# Fitting a minibinder to the helices of V-type ATP synthase subunit E

An oily protein surface poses a problem of shape. Burying hydrocarbon away from water is favorable, but hydrophobic contacts have little directionality, so a binder needs a close fit to settle in one position. On this site in V-type ATP synthase subunit E, from unclassified Methanoregulaceae, helices present leucines and aromatic rings alongside charged side chains and exposed backbone.

Target sequence: MPESFHRDAITRLLTEAKQQIPGGIVRVNQRDKALLERILAEKPEFKAFSTGKDAEIDGGVIVESMDGTLQLDYSYRTFLDMIWESGLKDASDLLFG

Starting minibinder, 81 residues: RRRNRVRVLRESPDGRPLEILLQFETHSVVAERDGDGWDLYISRDPRVSSAAEGEESADSRERGLPPAEALLVIAFLQNAS

Here is the predicted structure of the unmutated complex.
């Protein structure tokens, strides 16, 4: 997957996560760590997020609240499973076509 | 959540989708191609059946989304319960 895909996906995942966890720790895999740091530096709407330890995920983000009581698994695997179960493959094909 | 309807409402002459209607259990989305991205008109009414209806009834709107972002928004809407 190109870097622009991961940038767009991670940006959207953080936007959605912020609606539930307004600030906290964001974890990504080692590949996406530098990309995440750039996104957080470039977008002031994410100023309440900071990076944490690497996550054992294939892509996407894990978002944890500051007090550790909430965790969102916004990994790509979670969304790929959702796409498969829900029949969103047709939507994916049309949007990327 | 098990039941989604995805329909192409309008295509370019060469068959590229220009407008797509997605109907979920609790929401509808009209996606309109806008250059290299997509504009989304999101309604809390799963029975929206046309682009005009979707634009008029939209509860939220997203503009200029790359395909990856558009797909994630749609996935979040389907999973919002």
């Amino acid at each position: 997957m190109p870097e622009s895909f991961h940038r767009d996906a991670i940006t959207r995942l953080l936007t959605e996560a912020k609606q539930q966890i307004p600030g906290g720790i964001v974890r990504v895999n080692q590949r996406d760590k530098a990309l995440l740091e750039r996104i957080l530096a470039e977008k002031p709407e994410f100023k309440a997020f900071s990076t944490g330890k690497d996550a054992e995920i294939d892509g996407g983000v894990i978002v944890e609240s500051m007090d550790g009581t909430l965790q969102l698994d916004y990994s790509y695997r979670t969304f790929l499973d959702m796409i498969w179960e829900s029949g969103l493959k047709d939507a994916s094909d049309l949007l990327f076509g | 959540r098990r039941r989604n309807r995805v329909r192409v409402l309008r295509e370019s002459p060469d068959g590229r989708p220009l407008e797509i209607l997605l109907q979920f259990e609790t929401h509808s989305v009209v996606a309109e191609r806008d250059g290299d991205g997509w504009d989304l008109y999101i309604s809390r009414d799963p029975r929206v059946s046309s682009a005009a209806e979707g634009e008029e009834s939209a509860d939220s709107r997203e503009r200029g989304l790359p395909p990856a972002e558009a797909l994630l928004v749609i996935a979040f809407l389907q999973n919002a319960s």

Every structure and outcome here is computed rather than measured, so these effects are plausible but untested predictions.

The binder meets the target with its second helix and neighboring strands and loops. Each variant is built from and compared with the parent sequence, the best design up to that point. All changes are in the binder, and the target's residues are marked as such.

## 1. R16N and L22R

Q: Binder loop residue R16 grazes target G97, and strand residue L22 grazes target A91. What follows from R16N with L22R?

A: Predicted affinity falls, and the model finds no reliable pose. Such light contacts explain little, though R22 may bring charge too near the target's hydrophobic final helix.

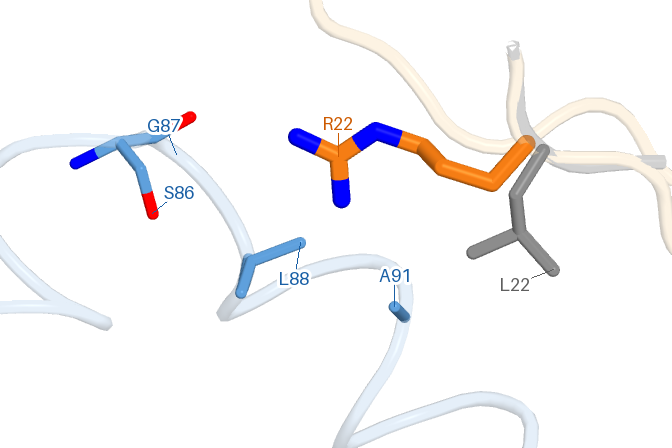
L22R near target L88 and A91, with the old side chain gray, the new one orange and target residues blue. These views use one predicted model apiece and draw its polar contacts as dashes; the text follows the consensus of the predictions, so the two can differ.

## 2. L65M and L72R

Q: Strand residue L65 brushes target R12, while helical L72 packs against target A9, R12, L13 and F79. How do L65M and L72R fare?

A: The modelled interaction gets much weaker, with no dependable placement. Arginine in an oily pocket beside another arginine is the likelier culprit, although both changes could contribute.

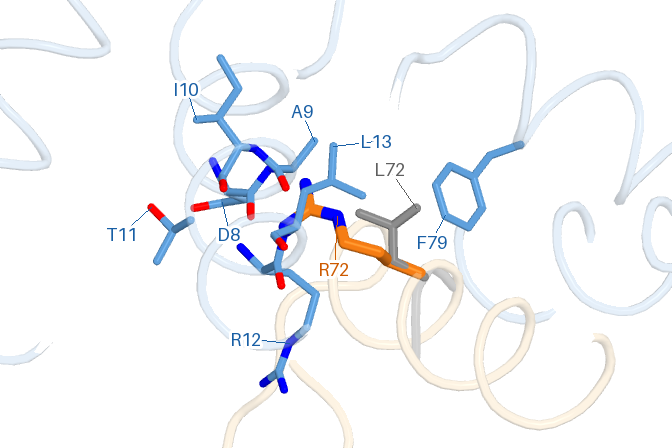
L72R among target A9, R12, L13 and F79.

## 3. L72Y and I74Q

Q: L72Y replaces that same leucine, and I74Q replaces a helix residue resting on target L88. What is their joint effect?

A: Predicted affinity decreases sharply, and the pose is uncertain. Tyrosine may be too bulky, glutamine may be too polar to cover a leucine, or both.

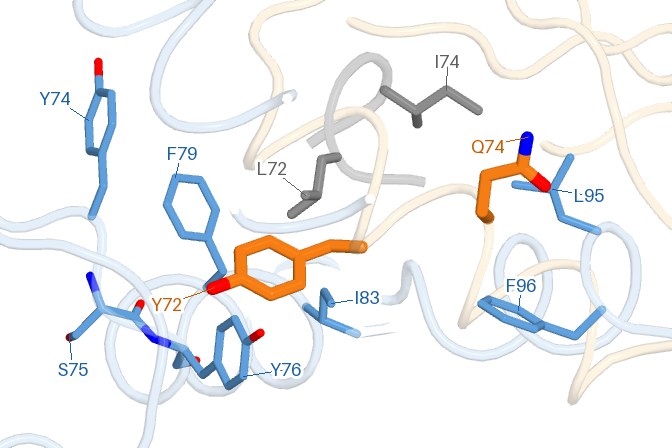
L72Y and I74Q with target Y76, F79, I83 and L95.

## 4. F76R and Q78L

Q: On the binder helix, F76 lies against target L13, E16, Y74 and F79, and Q78 against target S86. What about F76R with Q78L?

A: Predicted affinity falls steeply, leaving no convincing complex. Arginine could in principle pair with target E16, but that probably cannot repay the lost hydrophobic packing. The share due to Q78L is unknown.

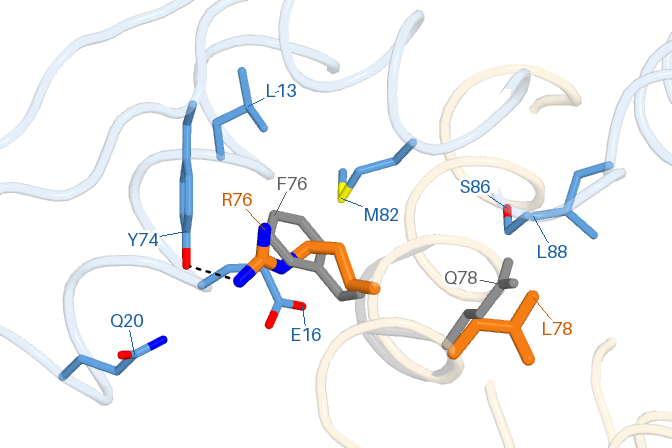
F76R and Q78L near target L13, E16, Y74 and S86.

## 5. A31W and R33H

Q: In the binder's third strand, A31 just reaches target L95, and R33 hydrogen-bonds to the backbone of target G97. Where do A31W and R33H lead?

A: To a much weaker modelled interaction, without a settled pose. Histidine may be too short for the hydrogen bond, and tryptophan may crowd the target's tail.

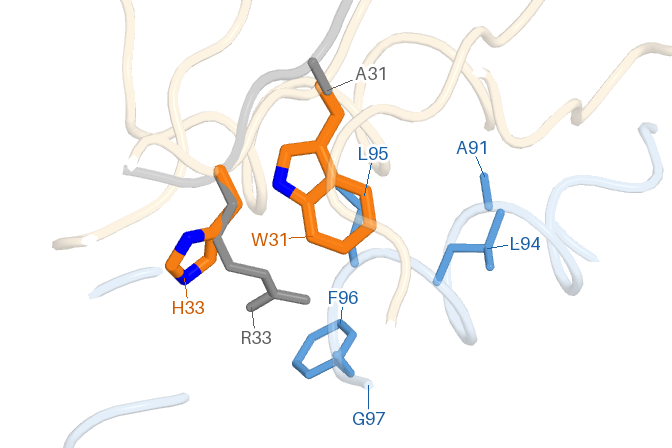
A31W and R33H beside target L95, F96 and G97.

## 6. A68L and F76L

Q: Early in the helix, A68 touches target F5, while F76 sits in its largely hydrophobic pocket. What happens with A68L and F76L?

A: Predicted affinity is about unchanged, and the parent sequence stays. L68 still meets target F5, and L76 keeps target E16, Y74 and F79 but loses L13. Binder P66 and E69 no longer pack on target D8. Leucine seems an adequate hydrophobic substitute here, though opposing effects could be cancelling.

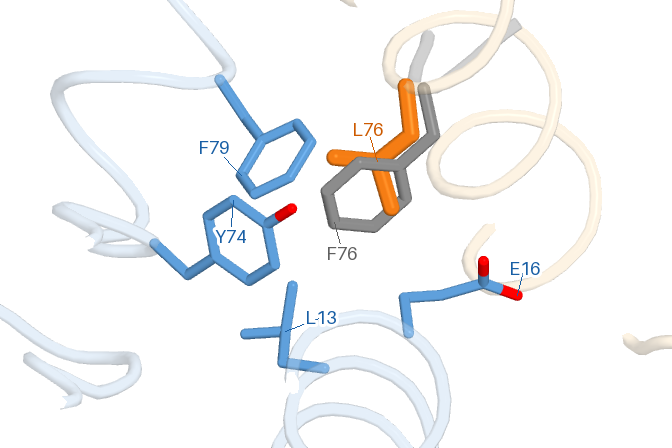
F76L with target L13, E16, Y74 and F79.

## 7. A70P

Q: A70, in the helix's first turn, packs against target L95. What does A70P do?

A: Predicted affinity drops heavily, and the binder cannot be placed with confidence. Proline lacks an amide hydrogen and restricts the backbone, so it may distort this turn.

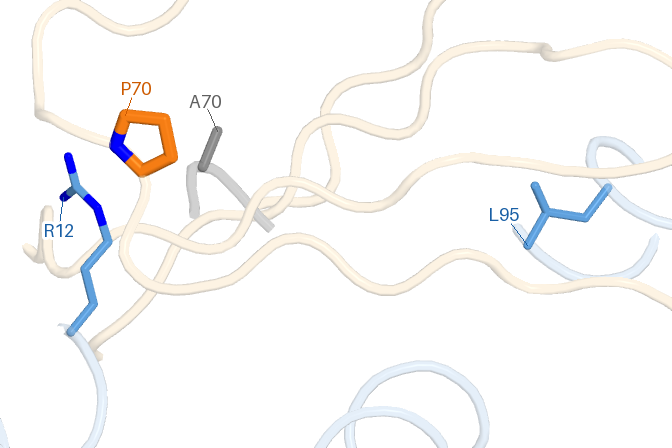
A70P with target R12 and L95.

## 8. L71F and F76R

Q: Helix residue L71 nestles among target I83, S92, L95 and F96. How does L71F fare alongside F76R, at the pocket by target F79?

A: The modelled interaction gets far weaker, and no clear pose emerges. A ring may overfill the space at 71, but F76R also appears in variant 4 and might account for the loss.

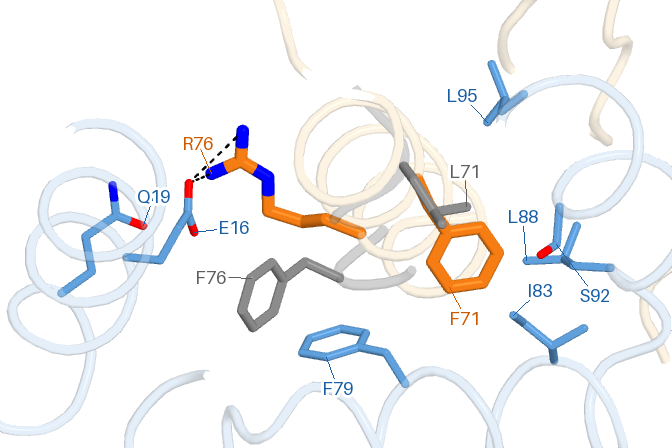
L71F and F76R near target E16, F79, I83 and L95.

## 9. P66E

Q: P66, in the loop just before the helix, leans on target D8. What is the effect of P66E?

A: Predicted affinity decreases, and the pose becomes doubtful. Glutamate may repel the aspartate, and removing proline may loosen the entry to the helix.

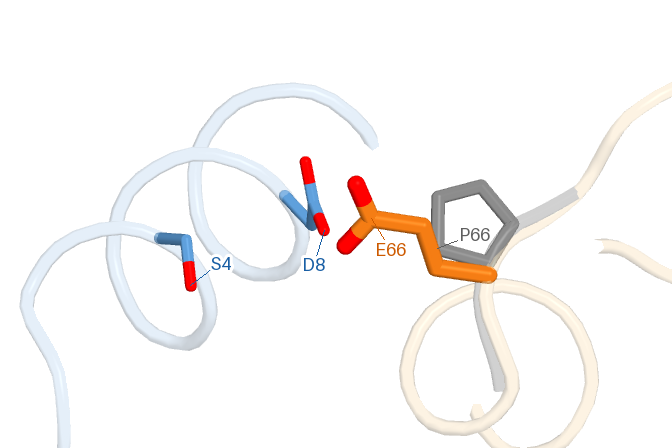
P66E beside target S4 and D8.

## 10. L71Q and F76H

Q: L71 and F76 cover the patches around target L95 and F79, respectively. What comes of L71Q with F76H?

A: A large fall in predicted affinity, with no trustworthy pose. Both replacements are polar, and burying them probably costs hydrogen bonds to water that these patches cannot replace.

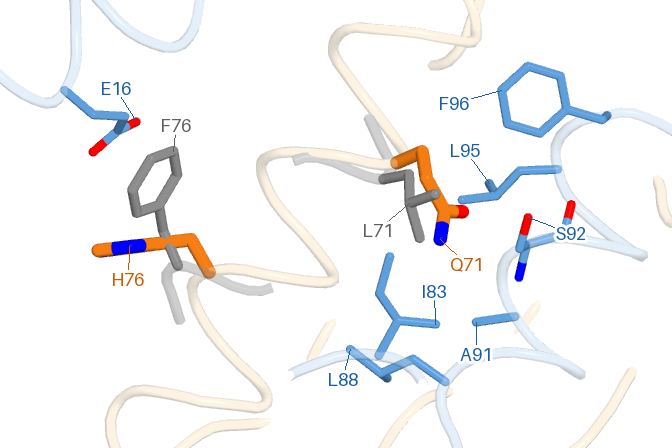
L71Q and F76H with target E16, I83, L95 and F96.

## 11. A31K and P66R

Q: A31 skims target L95, and P66 contacts target D8. How does the pairing of A31K and P66R turn out?

A: The modelled interaction gets much weaker, and its geometry is unresolved. Variants with either charge at 66 now lose ground, hinting that proline's shape matters more than charge. Lysine near target L95 may add its own penalty.

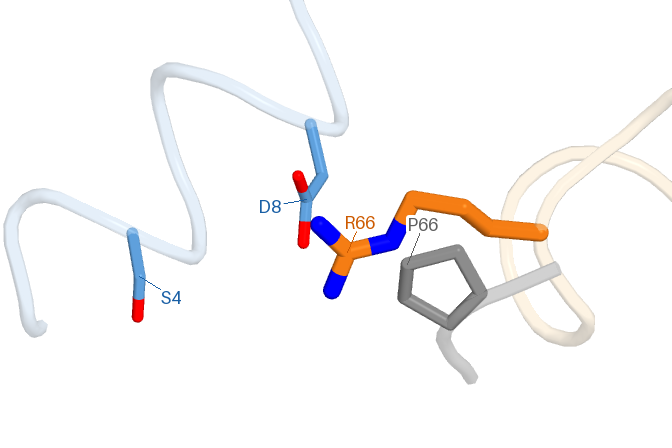
P66R near target S4 and D8.

## 12. A68D and L71I

Q: A68 rests on target F5, and L71 on target I83, S92, L95 and F96. What do A68D and L71I do together?

A: Predicted affinity rises, and this variant becomes the parent sequence. The pose shifts: I71 packs on target L88, A91, S92 and L95, while D68 only grazes target F96. Binder E69 gains packing and a backbone hydrogen bond at target M1, and binder L72 reaches target F5. Binder N4, V6 and F24 lose their contacts with target S86, A91 and L88, respectively.

Isoleucine's branching may reseat the helix, and aspartate often stabilizes a helix's first turn, but neither change can claim the credit alone.

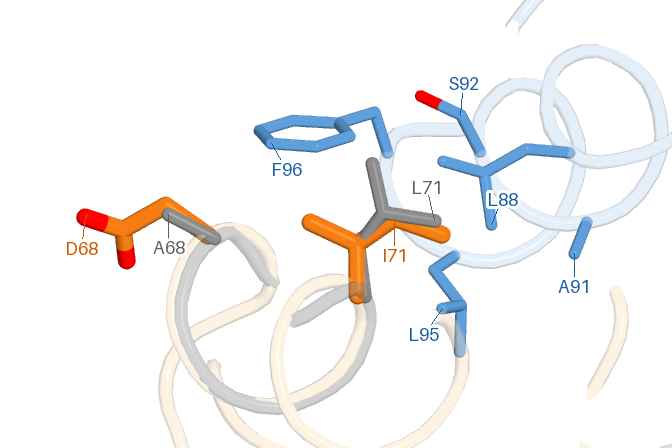
A68D and L71I with target L88, A91, S92, L95 and F96.

## 13. R33M and Q78R

Q: R33 still hydrogen-bonds to target G97, while Q78 now only brushes target I83, S86, G87 and L88. What follows from R33M and Q78R?

A: Predicted affinity decreases greatly, without a credible pose. Methionine's side chain cannot donate that hydrogen bond. As in variant 5, this suggests that R33 matters, though it again changes in company.

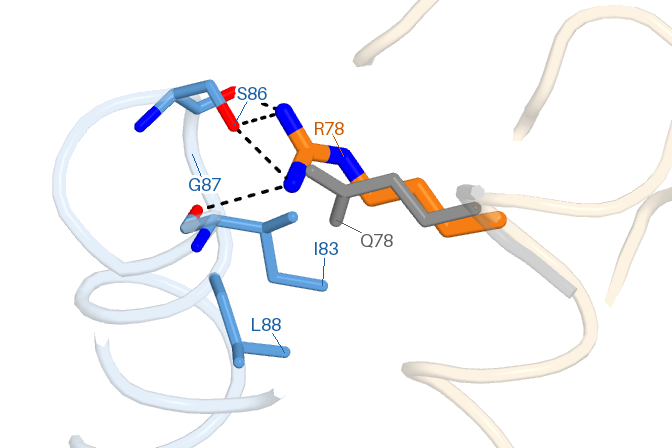
Q78R near target I83, S86, G87 and L88.

## 14. F76M

Q: F76 now packs against target F5, A9, R12, L13, Y76 and F79, and its backbone hydrogen-bonds to target R12. How does F76M compare?

A: The modelled interaction gets weaker. M76 keeps target A9, R12 and L13 but loses the aromatic partners and the hydrogen bond. Binder E69 also loses its bond to target M1, while binder E62 gains a salt bridge to target R12 but nears the like charge of D8. Although leucine seems tolerable in the earlier pose, this arrangement appears to favor a ring.

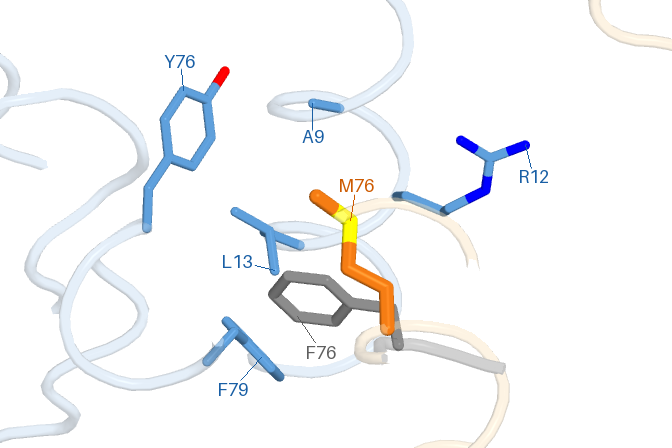
F76M among target A9, R12, L13, Y76 and F79.

## 15. A70G

Q: A70 now makes only glancing contact with target L95. What is the result of A70G?

A: Predicted affinity falls sharply, and no pose is well supported. The contact seems too light to explain this. Glycine and proline both favor helices less than alanine does, which points to a backbone effect.

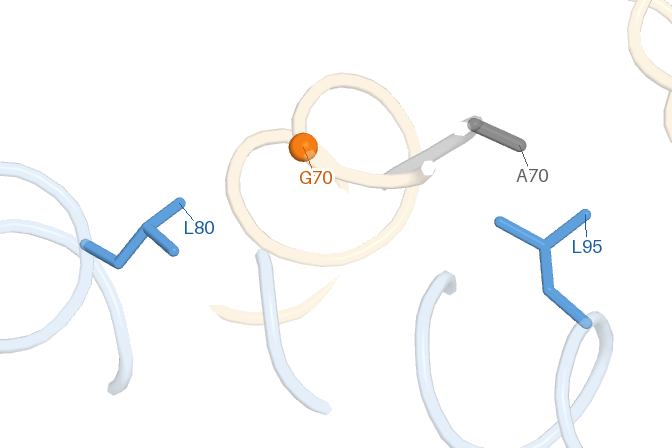
A70G with target L80 and L95.

## 16. I71V

Q: I71 sits against target L88, A91, S92 and L95. What happens when I71V removes one carbon?

A: Predicted affinity increases greatly, giving a new parent sequence that also retains D68. V71 keeps target L88 and S92 and trades A91 and L95 for F96. Binder I20 and A70 now pack on target L95. The smaller branched side chain probably lets its neighbors settle closer.

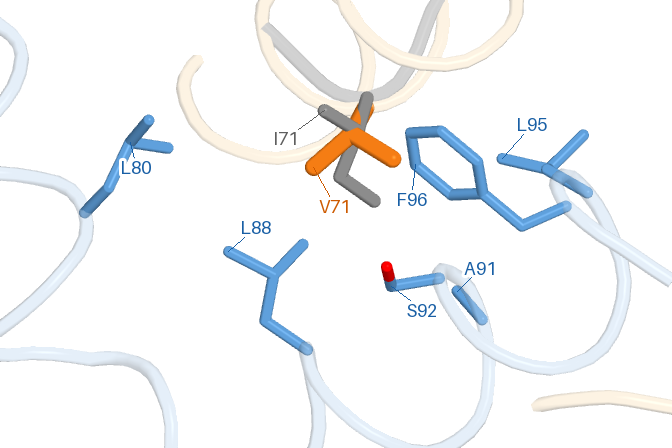
I71V among target L88, A91, S92, L95 and F96.

## 17. P67I

Q: P67 opens the helix and lies against target L95 and F96. How does P67I fare?

A: The modelled interaction gets far weaker, with no reliable arrangement. Isoleucine is hydrophobic too, so proline's compact ring and fixed backbone are probably what count.

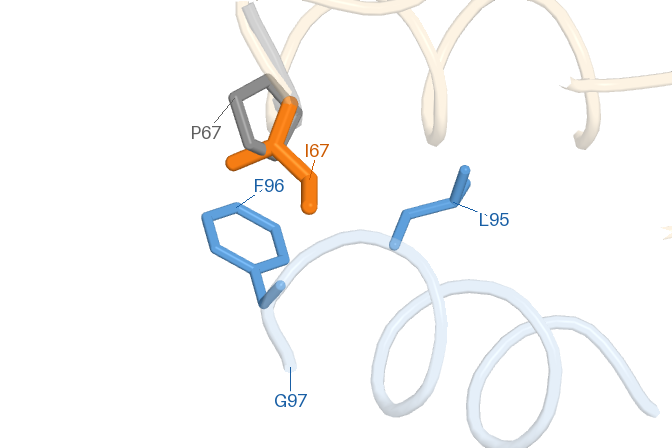
P67I beside target L95, F96 and G97.

## 18. V73I and A80G

Q: Helix residue V73 packs on target M1 and F5, and A80, in the closing loop, grazes target R12. What about V73I with A80G?

A: Predicted affinity decreases. Both positions keep their partners, and binder V71, L72 and N79 even gain contacts with target L95, M1 and I83, respectively. The contacts do not explain the loss.

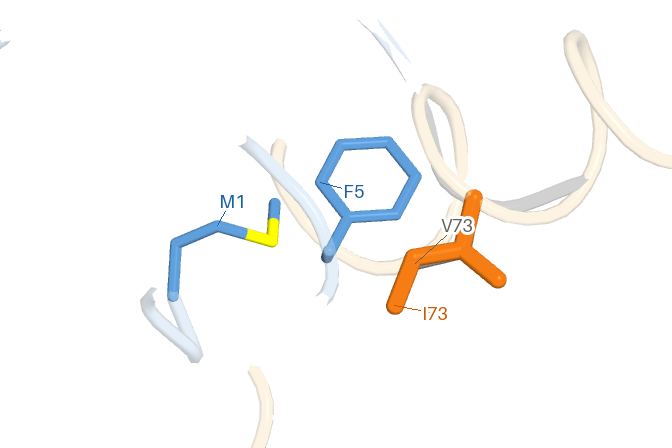
V73I against target M1 and F5.

## 19. V71I and F76K

Q: V71 meets target L88, S92 and F96, while F76 fills the pocket lined by target F5, L13, Y76 and F79. What do V71I and F76K produce?

A: Predicted affinity falls a long way, and the pose is undetermined. V71I undoes the gain of variant 16, and lysine probably adds the cost of burying a charge beside target R12.

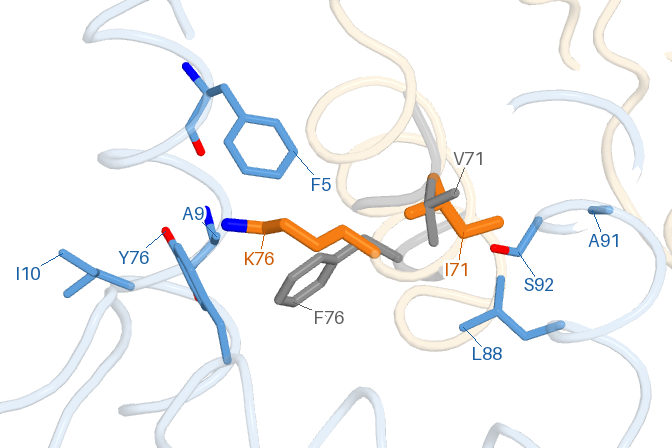
V71I and F76K with target F5, A9, Y76, L88 and S92.

## What this target wants

The best design is variant 16, which differs from the start by A68D and L71V. Its predicted affinity is far higher, and its interface is modelled with confidence.

Final sequence: RRRNRVRVLRESPDGRPLEILLQFETHSVVAERDGDGWDLYISRDPRVSSAAEGEESADSRERGLPPDEAVLVIAFLQNAS

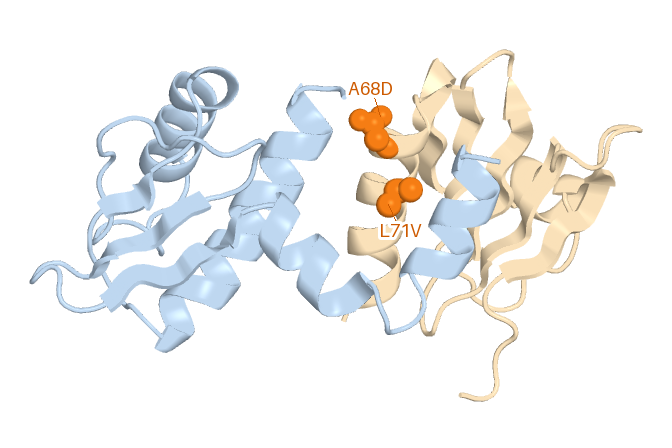
The final complex, with the target pale blue, the binder pale orange and the changed side chains as orange spheres.

The predictions favor a binder helix with closely fitted hydrophobic side chains. Position 71 does best with a small, branched valine against target L88, S92 and F96. Position 76 favors phenylalanine among the target's aromatics, and binder L72 and V73 extend that packing around target F5. Binder I20, W38, P67 and A70 surround target L95.

Polar groups fit at the edges, where binder R16 and R33 bond to the backbone of target G97, W38 to that of L95, and E69 to that of M1. Aspartate is accommodated at binder position 68, though its own contribution is unknown.

The predictions also favor keeping the binder's prolines at 66 and 67 and its alanine at 70. They argue against proline or glycine at 70 and, with less certainty because those changes come in pairs, against charged or polar side chains at 71, 72 and 76, extra bulk at 31, and replacing R33.